# Reading a nanobody interface with a bacterial VOC protein

The target is a bacterial protein containing a VOC (vicinal oxygen chelate) domain. The site spans strands bearing Glu17, Ile43, Leu44, Glu49, Tyr57, Leu65 and Glu67, and loops that include Val9 to Asn13, His15, Pro50 and Trp51.

Target sequence: MTNRKYEYVASCNGHFEIALRVENFQEVDKTYQKLIDFGATSILEPTTEPWGQRTCYISDPEGNLVEIGSFNKD

Starting nanobody: QVQLVESGGGLVRPGGSLRLSCAASGSSLTILIGGWYRQAPGKQRELVARITRGGSANYADSVKGRFTISRDNAKNAVYLQMNSLKPEDTAVYYCNAIINSGNIREYWGQGTQVTVSS

The predicted pose of the binder on its target:
């Protein structure tokens, strides 16, 4: 079961910031690739952070920053 | 163009404190994500702390409880308060940020030296 949470922040030039929480590390990488395939721009490739989160950042075609992350290794 | 400039580094005794500052310069910009990395001699650069625009912060285990990342959106600045410094904290500290200045891009500062020594 995928739990997704969205966080919106006032943007510059009409851009929004979105945080997408996915089920596990594998889903971070899959979602990243899927969004790239649909035209998103990579800002930071998936990386496992020292606090245990796997995280990436992309900019969607409308110019919004999207954080994709999960704390669940499995 | 957009530039990140670090300041506040220096020499301090073990147990001391330093406050690093990182200012983003440029017109019509917003820091979306702020962060601090460090690189000690002979080691790979490592992420120390990251803060979202909403203020949610995360830390490497080695600095939790001793370091605090913060931001001032009005000044386009990110800070790292470093307390209870240890010799193993000695490194070049780099400011890193994802910034919207019309386009969303990642930026790096030039680094500031922190030395913790007797």
């Amino acid at each position: 079961m995928t739990n997704r949470k969205y966080e919106y922040v006032a943007s510059c030039n009409g851009h929004f910031e979105i945080a997408l929480r996915v089920e596990n590390f594998q889903e971070v990488d899959k979602t990243y690739q899927k969004l790239i395939d649909f035209g998103a721009t990579s800002i930071l490739e998936p990386t496992t952070e020292p606090w245990g989160q796997r995280t990436c950042y992309i900019s969607d075609p409308e110019g919004n920053l999207v954080e994709i992350g999960s704390f669940n290794k499995d | 163009q957009v530039q990140l400039v670090e300041s506040g580094g220096g020499l301090v005794r073990p147990g001391g404190s330093l406050r690093l500052s990182c200012a983003a310069s440029g017109s019509s910009l917003t820091i979306l994500i702020g962060g601090w990395y460090r690189q000690a001699p002979g080691k790979q650069r490592e992420l120390v702390a990251r803060i979202t625009r909403g203020g949610s912060a995360n830390y490497a285990d080695s600095v939790k409880g001793r370091f605090t990342i913060s931001r001032d959106n009005a000044k386009n600045a990110v800070y790292l308060q470093m307390n209870s410094l240890k010799p193993e904290d000695t490194a070049v500290y780099y400011c890193n940020a994802i910034i919207n200045s019309g386009n969303i891009r990642e930026y790096w500062g030039q680094g500031t030296q922190v030395t913790v020594s007797s």

Every structure and binding effect here is computed, and none is measured. Mutations are always in the binder, and each step is compared with the running best, initially the starting nanobody. Numbering runs sequentially along each chain, not by an antibody scheme.

## Step 1: p.Arg53Leu

Is the p.Arg53Leu variant a weaker or stronger partner for the target? Weaker, the prediction suggests. The binder's Arg53, in CDR2, lies against the target's Glu17, and the leucine variant cannot be placed reliably. Losing a positive charge beside an acid is a plausible cost. Arginine stays.

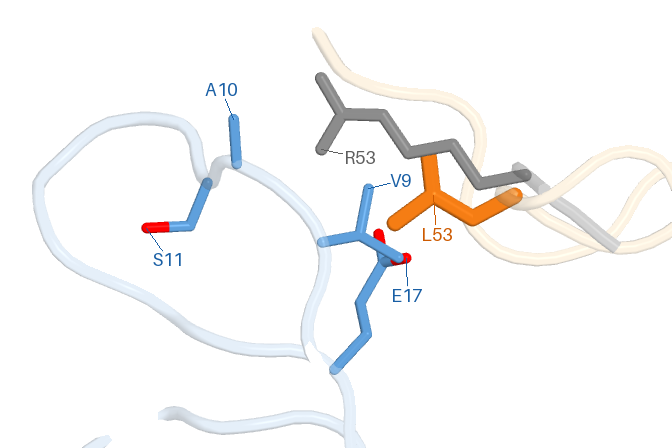
The p.Arg53Leu variant laid onto the earlier pose near target Val9, Ala10, Ser11 and Glu17, with the old side chain gray, the new one orange and target residues blue. In every panel, a dashed line is a polar contact in that particular model; the text counts only contacts that most of the models share.

## Step 2: p.Leu32Ile

Is p.Leu32Ile likely to harm binding? Yes, severely, by prediction. In CDR1, the binder's Leu32 rests on the target's Leu65, while the variant has no dependable pose. Isoleucine is just as hydrophobic but branches closer to the backbone, so shape may be the problem. Leucine is retained.

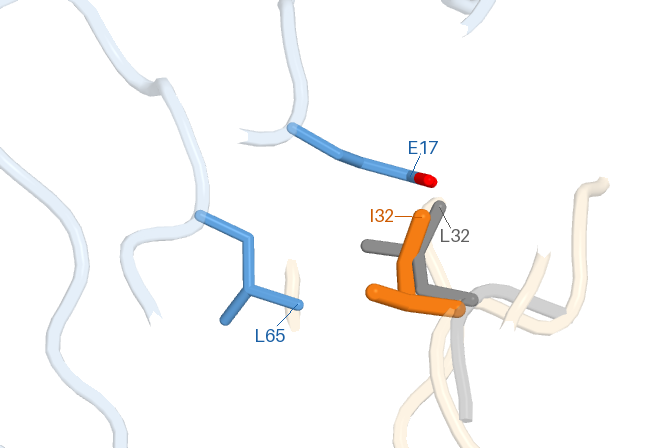
The p.Leu32Ile variant laid onto the earlier pose, beside target Glu17 and Leu65.

## Step 3: p.Tyr59Trp

Is p.Tyr59Trp a gain, a loss or neutral for binding? A predicted loss. The binder's Tyr59, in CDR2, only grazes the target's Trp51, yet the larger ring leaves the complex uncertain. So faint a contact does not explain the result. The running best is unchanged.

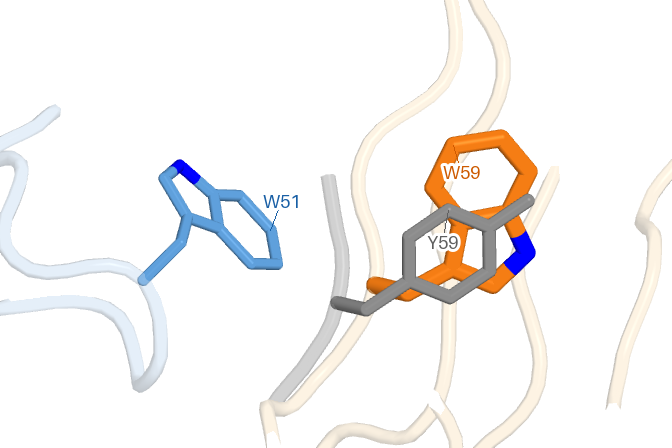
The p.Tyr59Trp mutation beside target Trp51.

## Step 4: p.Ile104Trp

Does p.Ile104Trp make a weaker or stronger partner? Much weaker, it appears from the model. The binder's Ile104, in CDR3, nestles against the target's hydrophobic Ile43 and Leu65. No convincing arrangement emerges with tryptophan, whose rigid double ring is probably too bulky here. Isoleucine remains.

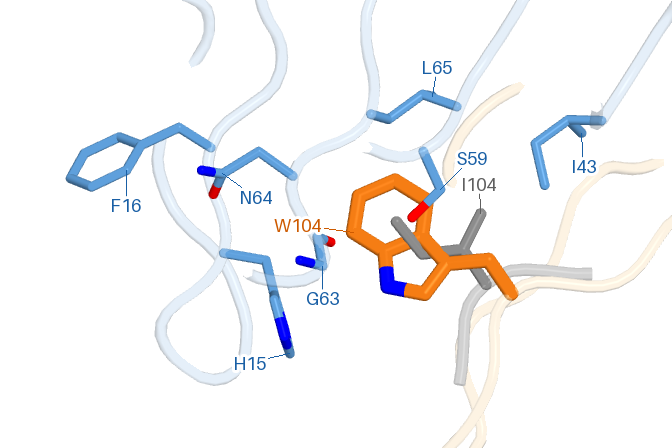
The p.Ile104Trp mutation among target His15, Ile43, Asn64 and Leu65.

## Step 5: p.Leu32Glu

Is p.Leu32Glu likely to be harmful? No, it is predicted to be neutral. Glutamate at binder position 32 meets the target's Leu65 as leucine does, perhaps through its methylene groups. Since a charge is tolerated and isoleucine is not, branching next to the backbone looks like the greater obstacle. The mutation is not kept.

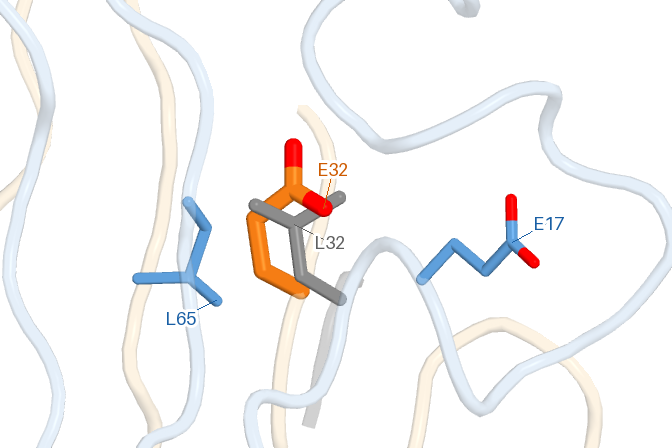
The p.Leu32Glu mutation with target Glu17 and Leu65.

## Step 6: p.Ser101Ala

Does p.Ser101Ala count as a gain, a loss or neutral? A computed gain. Neither serine nor alanine at this CDR3 position holds a lasting contact with the target, so the interface offers no explanation, though an effect on loop shape is conceivable. This variant becomes the running best.

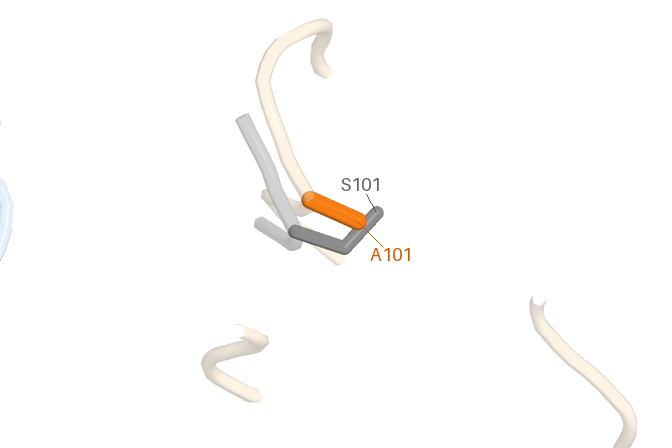
The p.Ser101Ala mutation, with no target residue close enough to draw.

## Step 7: p.Thr30Gln, p.Leu32Ile and p.Asn100Gln

Do p.Thr30Gln, p.Leu32Ile and p.Asn100Gln together make a weaker or stronger partner? Far weaker, by prediction. Beforehand, the binder's Thr30 in CDR1 brushes target Asn13, Leu32 meets target Leu65, and Asn100 in CDR3 hydrogen-bonds to target His15. Afterwards the pose is unreliable. Isoleucine alone was damaging in step 2 and could suffice, so the glutamines cannot be judged. None is adopted.

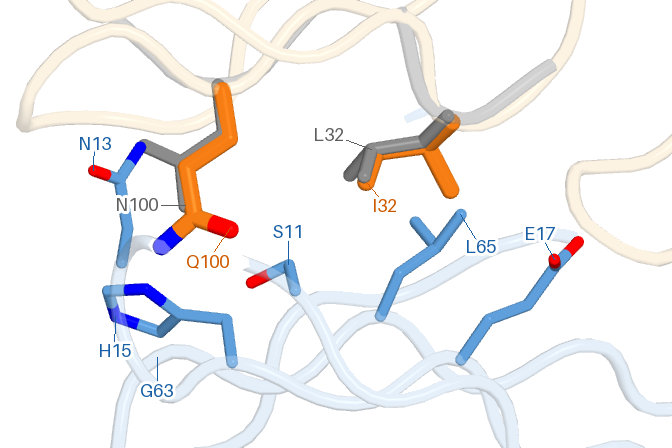
The p.Leu32Ile and p.Asn100Gln mutations laid onto the earlier pose, near target Asn13, His15 and Leu65.

## Step 8: p.Leu32Met

Is p.Leu32Met likely to hurt binding? No, the modelled effect is neutral. Methionine keeps the contact with target Leu65 and reaches target Cys12, which the binder's Thr30 now touches too. A flexible, unbranched chain seems to fit, but extra contact brings no clear advantage. The running best keeps leucine.

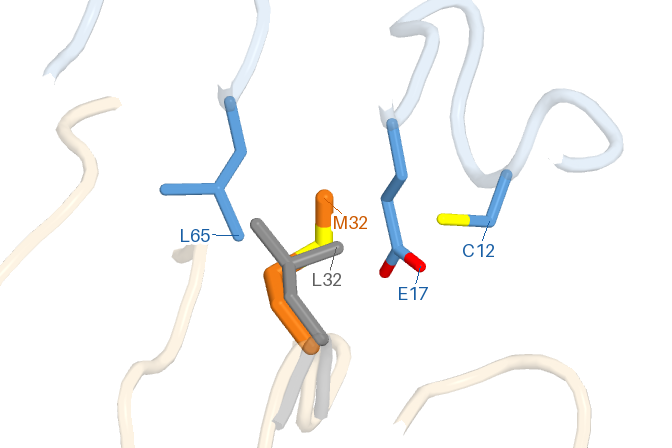
The p.Leu32Met mutation with target Cys12, Glu17 and Leu65.

## Step 9: p.Leu32Ile

With Ala101 in the binder, is p.Leu32Ile a gain, a loss or neutral? A large predicted loss. Once more, leucine's contact with target Leu65 gives way to an uncertain complex. The repeat strengthens the inference that this position dislikes branching near the backbone. The variant is discarded.

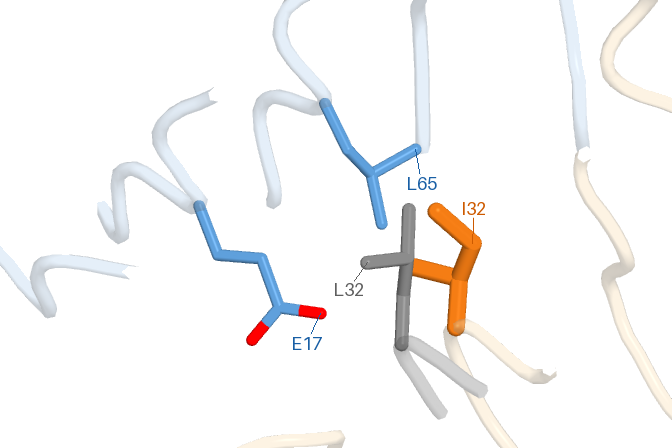
The p.Leu32Ile mutation near target Glu17 and Leu65.

## Step 10: p.Leu32Trp, p.Arg50Tyr and p.Thr52Lys

Is the variant with p.Leu32Trp, p.Arg50Tyr and p.Thr52Lys a weaker or stronger partner? Much weaker, as computed. In the running best, Leu32 touches target Leu65, while in CDR2 Arg50 forms a salt bridge with target Glu49 and leans on target Trp51, and Thr52 skims target Glu17. The variant finds no trustworthy pose. Tyrosine cannot supply the salt bridge and tryptophan may crowd its neighbors, but the blame cannot be divided. All are dropped.

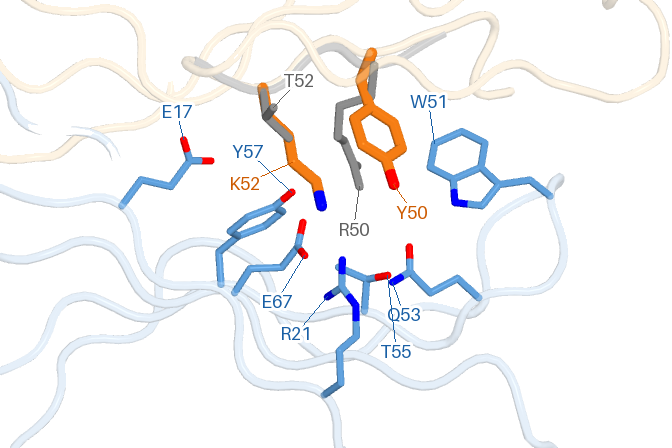
The p.Arg50Tyr and p.Thr52Lys mutations laid onto the earlier pose, near target Glu17, Trp51, Tyr57 and Glu67.

## Step 11: p.Asn100Gln

Is p.Asn100Gln likely to be harmful on its own? No, it is expected to be neutral. The longer amide preserves the hydrogen bond to target His15 and also lies against that residue. This makes it an unlikely culprit in step 7. Asparagine stays.

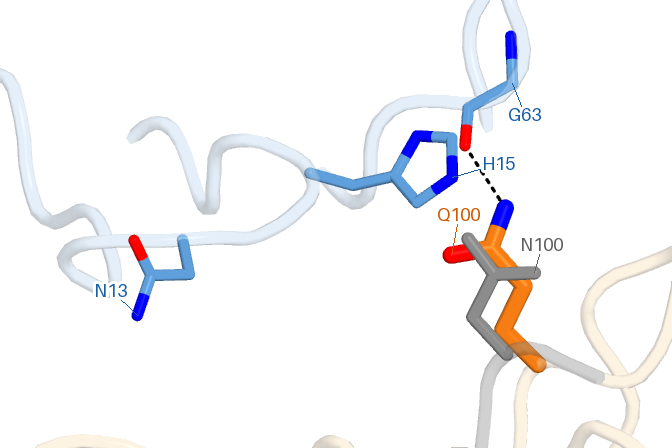
The p.Asn100Gln mutation with target Asn13, His15 and Gly63.

## Step 12: p.Thr52Lys

Taken alone, is p.Thr52Lys a gain, a loss or neutral? A predicted gain. The binder's short threonine scarcely reaches target Glu17, whereas lysine extends to a salt bridge with target Glu67. Length and positive charge appear to suit this acidic patch, and a useful mutation was evidently hidden in step 10. Lys52 joins the running best.

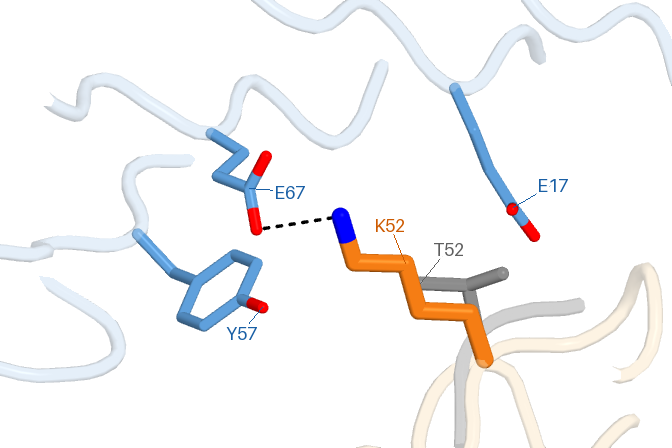
The p.Thr52Lys mutation with target Glu17, Tyr57 and Glu67.

## Step 13: p.Glu106Met

Does p.Glu106Met give a weaker or stronger partner? Stronger, the model indicates. Both side chains at this CDR3 position lie on target Leu44, and methionine is presumably the better match for a hydrophobic neighbor. Elsewhere, the binder's framework Leu47 picks up target Glu49, its Ile98 leaves target Leu44, and its Asn100 loses the hydrogen bond to target His15. Met106 is carried forward.

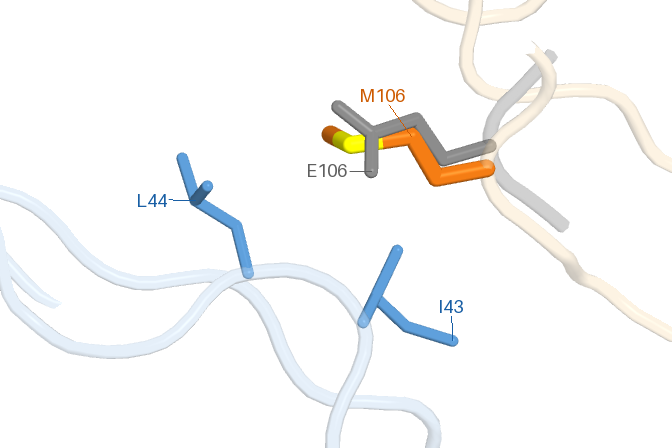
The p.Glu106Met mutation beside target Ile43 and Leu44.

## Step 14: p.Tyr59Met

Is p.Tyr59Met likely to damage binding? No, the prediction is about level. Methionine, like tyrosine, makes only glancing contact with target Trp51, so the ring seems dispensable. The binder's Arg53 gains a contact with target Cys12, without evident benefit. Tyrosine is retained.

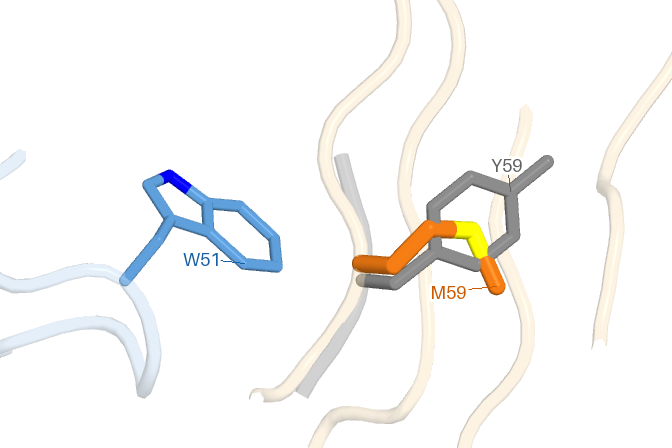
The p.Tyr59Met mutation beside target Trp51.

## Step 15: p.Lys52Asn, p.Ile98Tyr and p.Ile104His

Are p.Lys52Asn, p.Ile98Tyr and p.Ile104His together a gain, a loss or neutral? A heavy computed loss. The binder's Lys52 pairs with target Glu67, and its CDR3 isoleucines share target Ile43 and Leu65, with Ile98 also meeting target Tyr57. The variant cannot be positioned with confidence. Removing the charge and pushing polar rings into a hydrophobic patch could each hurt, but neither effect is isolated. The running best stands.

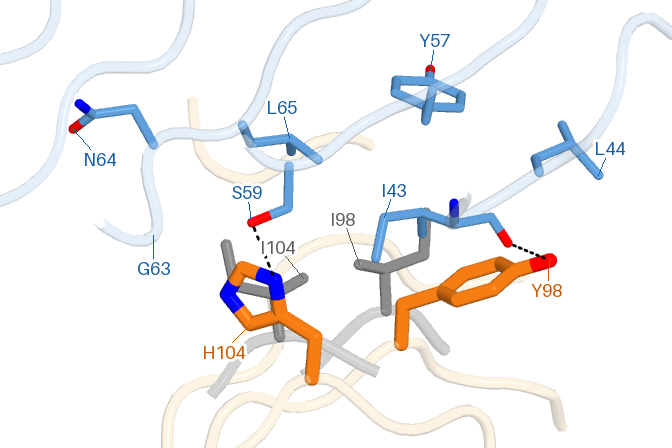
The p.Ile104His and p.Ile98Tyr mutations among target Ile43, Leu44, Tyr57 and Leu65.

## Step 16: p.Ile33Val

Is the p.Ile33Val variant a weaker or stronger partner? Apparently neither, in the model. The binder's Ile33, in CDR1, touches target Tyr57 and Leu65, and the shorter valine keeps only Tyr57. Its reach to the leucine thus seems expendable. The mutation is not adopted here.

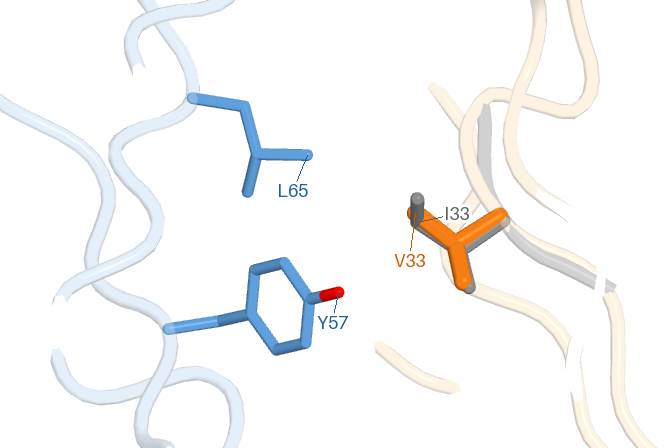
The p.Ile33Val mutation with target Tyr57 and Leu65.

## Step 17: p.Leu32Met, p.Ile33Val and p.Asn100Asp

Is combining p.Leu32Met, p.Ile33Val and p.Asn100Asp likely to be harmful? No, it is predicted to be beneficial. The binder's Met32 adds target Glu17 to its Leu65 contact, and Val33 keeps only target Tyr57. Where Asn100 hardly meets target His15, Asp100 settles against target Ser11, Asn13 and His15 and hydrogen-bonds to each, with a backbone hydrogen bond to Asn13 as well.

CDR1 engages the same loop: the binder's Ser28 makes a backbone hydrogen bond with target Asn13, and its Thr30 touches target Ser11 and bonds to the backbone of target Cys12. Meanwhile the binder's Arg53 gives up its contact and salt bridge with target Glu17.

A carboxylate is a good acceptor for such a polar loop, and the other mutations were neutral singly in earlier designs, so aspartate is the likeliest contributor. It is never tested alone, however, and the credit belongs to the set, which enters the running best.

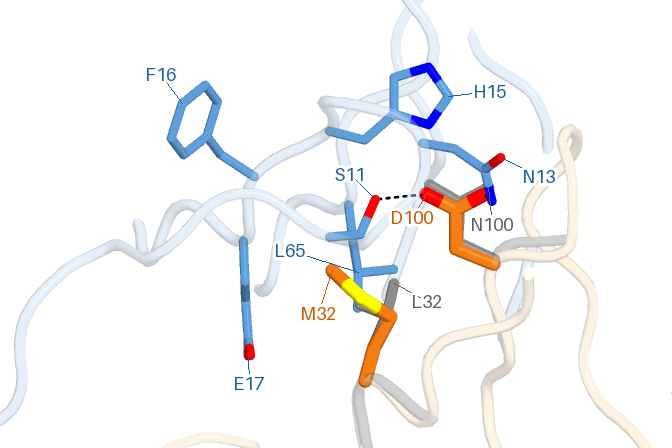
The p.Asn100Asp and p.Leu32Met mutations with target Ser11, Asn13, His15, Glu17 and Leu65, the old binder laid onto the new pose.

## Step 18: p.Tyr59Trp

On this background, is p.Tyr59Trp a gain, a loss or neutral? Neutral, as modelled. Tryptophan only brushes target Trp51, just as tyrosine does. The contacts do not explain the contrast with step 3, though an interface better anchored elsewhere may be more forgiving. Tyrosine stays.

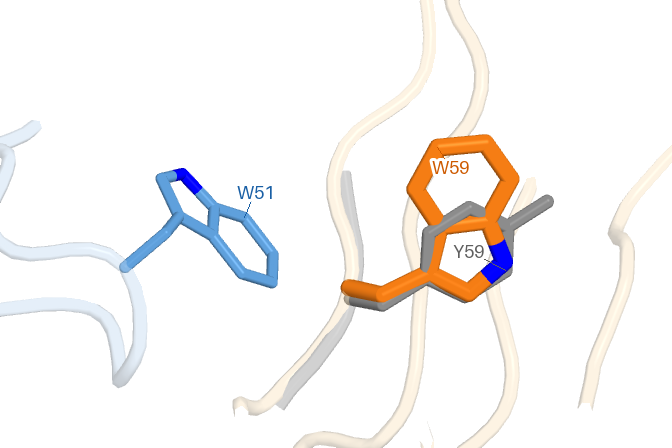
The p.Tyr59Trp mutation next to target Trp51.

## Step 19: p.Tyr59Arg

Does p.Tyr59Arg make a weaker or stronger partner? Neither, by prediction. Arginine can stack on aromatic rings, but here it remains at the fringe of target Trp51. The binder's Met32 gains target Ser11 and Phe16 while its Arg53 loses target Val9, with no clear net effect. The running best is unchanged.

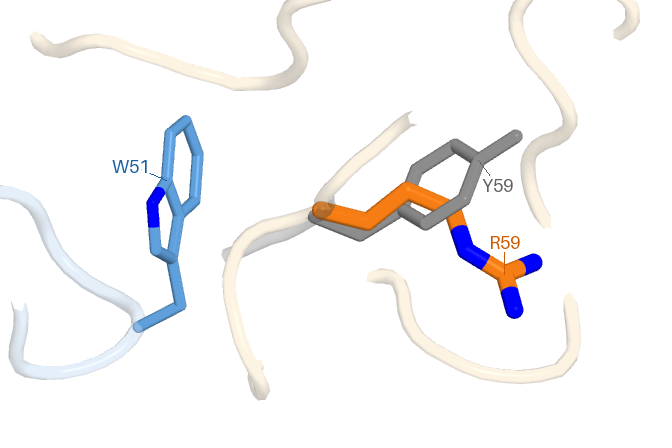
The p.Tyr59Arg mutation beside target Trp51.

## What this target wants from a binder

The best design overall comes from step 17 and carries p.Leu32Met, p.Ile33Val, p.Thr52Lys, p.Asn100Asp, p.Ser101Ala and p.Glu106Met. It has a confidently modelled interface and is predicted to be a far better partner than the starting nanobody.

Final nanobody: QVQLVESGGGLVRPGGSLRLSCAASGSSLTIMVGGWYRQAPGKQRELVARIKRGGSANYADSVKGRFTISRDNAKNAVYLQMNSLKPEDTAVYYCNAIIDAGNIRMYWGQGTQVTVSS

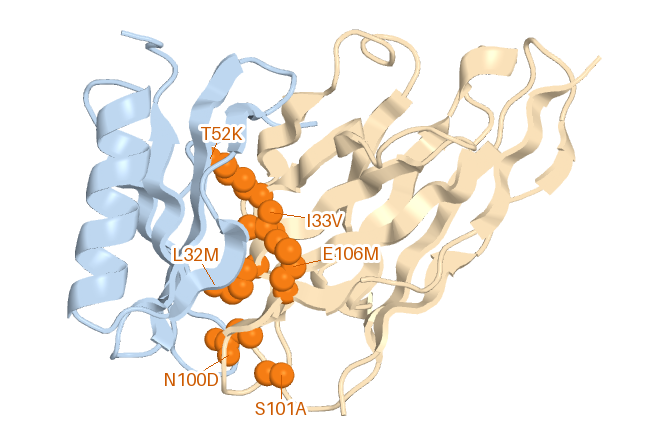
The whole final complex, with the target pale blue, the binder pale orange and side chains that differ from the start as orange spheres.

The predictions favor aliphatic side chains over the target's Ile43, Leu44, Tyr57 and Leu65, supplied by the binder's Ile98, Ile104, Met106 and isoleucine or valine at 33. Binder position 32 accepts leucine, methionine or even glutamate, all unbranched next to the backbone.

They also favor positive charges facing the target's acids: binder Arg50 at Glu49, and binder Lys52 at Glu67, despite the like charge of target Arg21 nearby. The binder's Arg53 is preferred to leucine, although it ends up bonding to the backbone of target Val9 and Ala10.

The target loop from Ser11 to His15 appears to want hydrogen-bond partners, here the binder's Asp100, Ser28 and Thr30. The target's Pro50 and Trp51 are covered by the binder's Leu47, Arg50, Asn58 and Ala60, of which only Arg50 was varied. Alanine is favored at binder position 101 for unclear reasons, and nothing tried at 59 helps.

The predictions argue against isoleucine at binder position 32 and tryptophan at 104 and, less certainly because the mutations came in groups, against tryptophan at 32, polar rings at 98 and 104, or removing the charges at 50 and 52.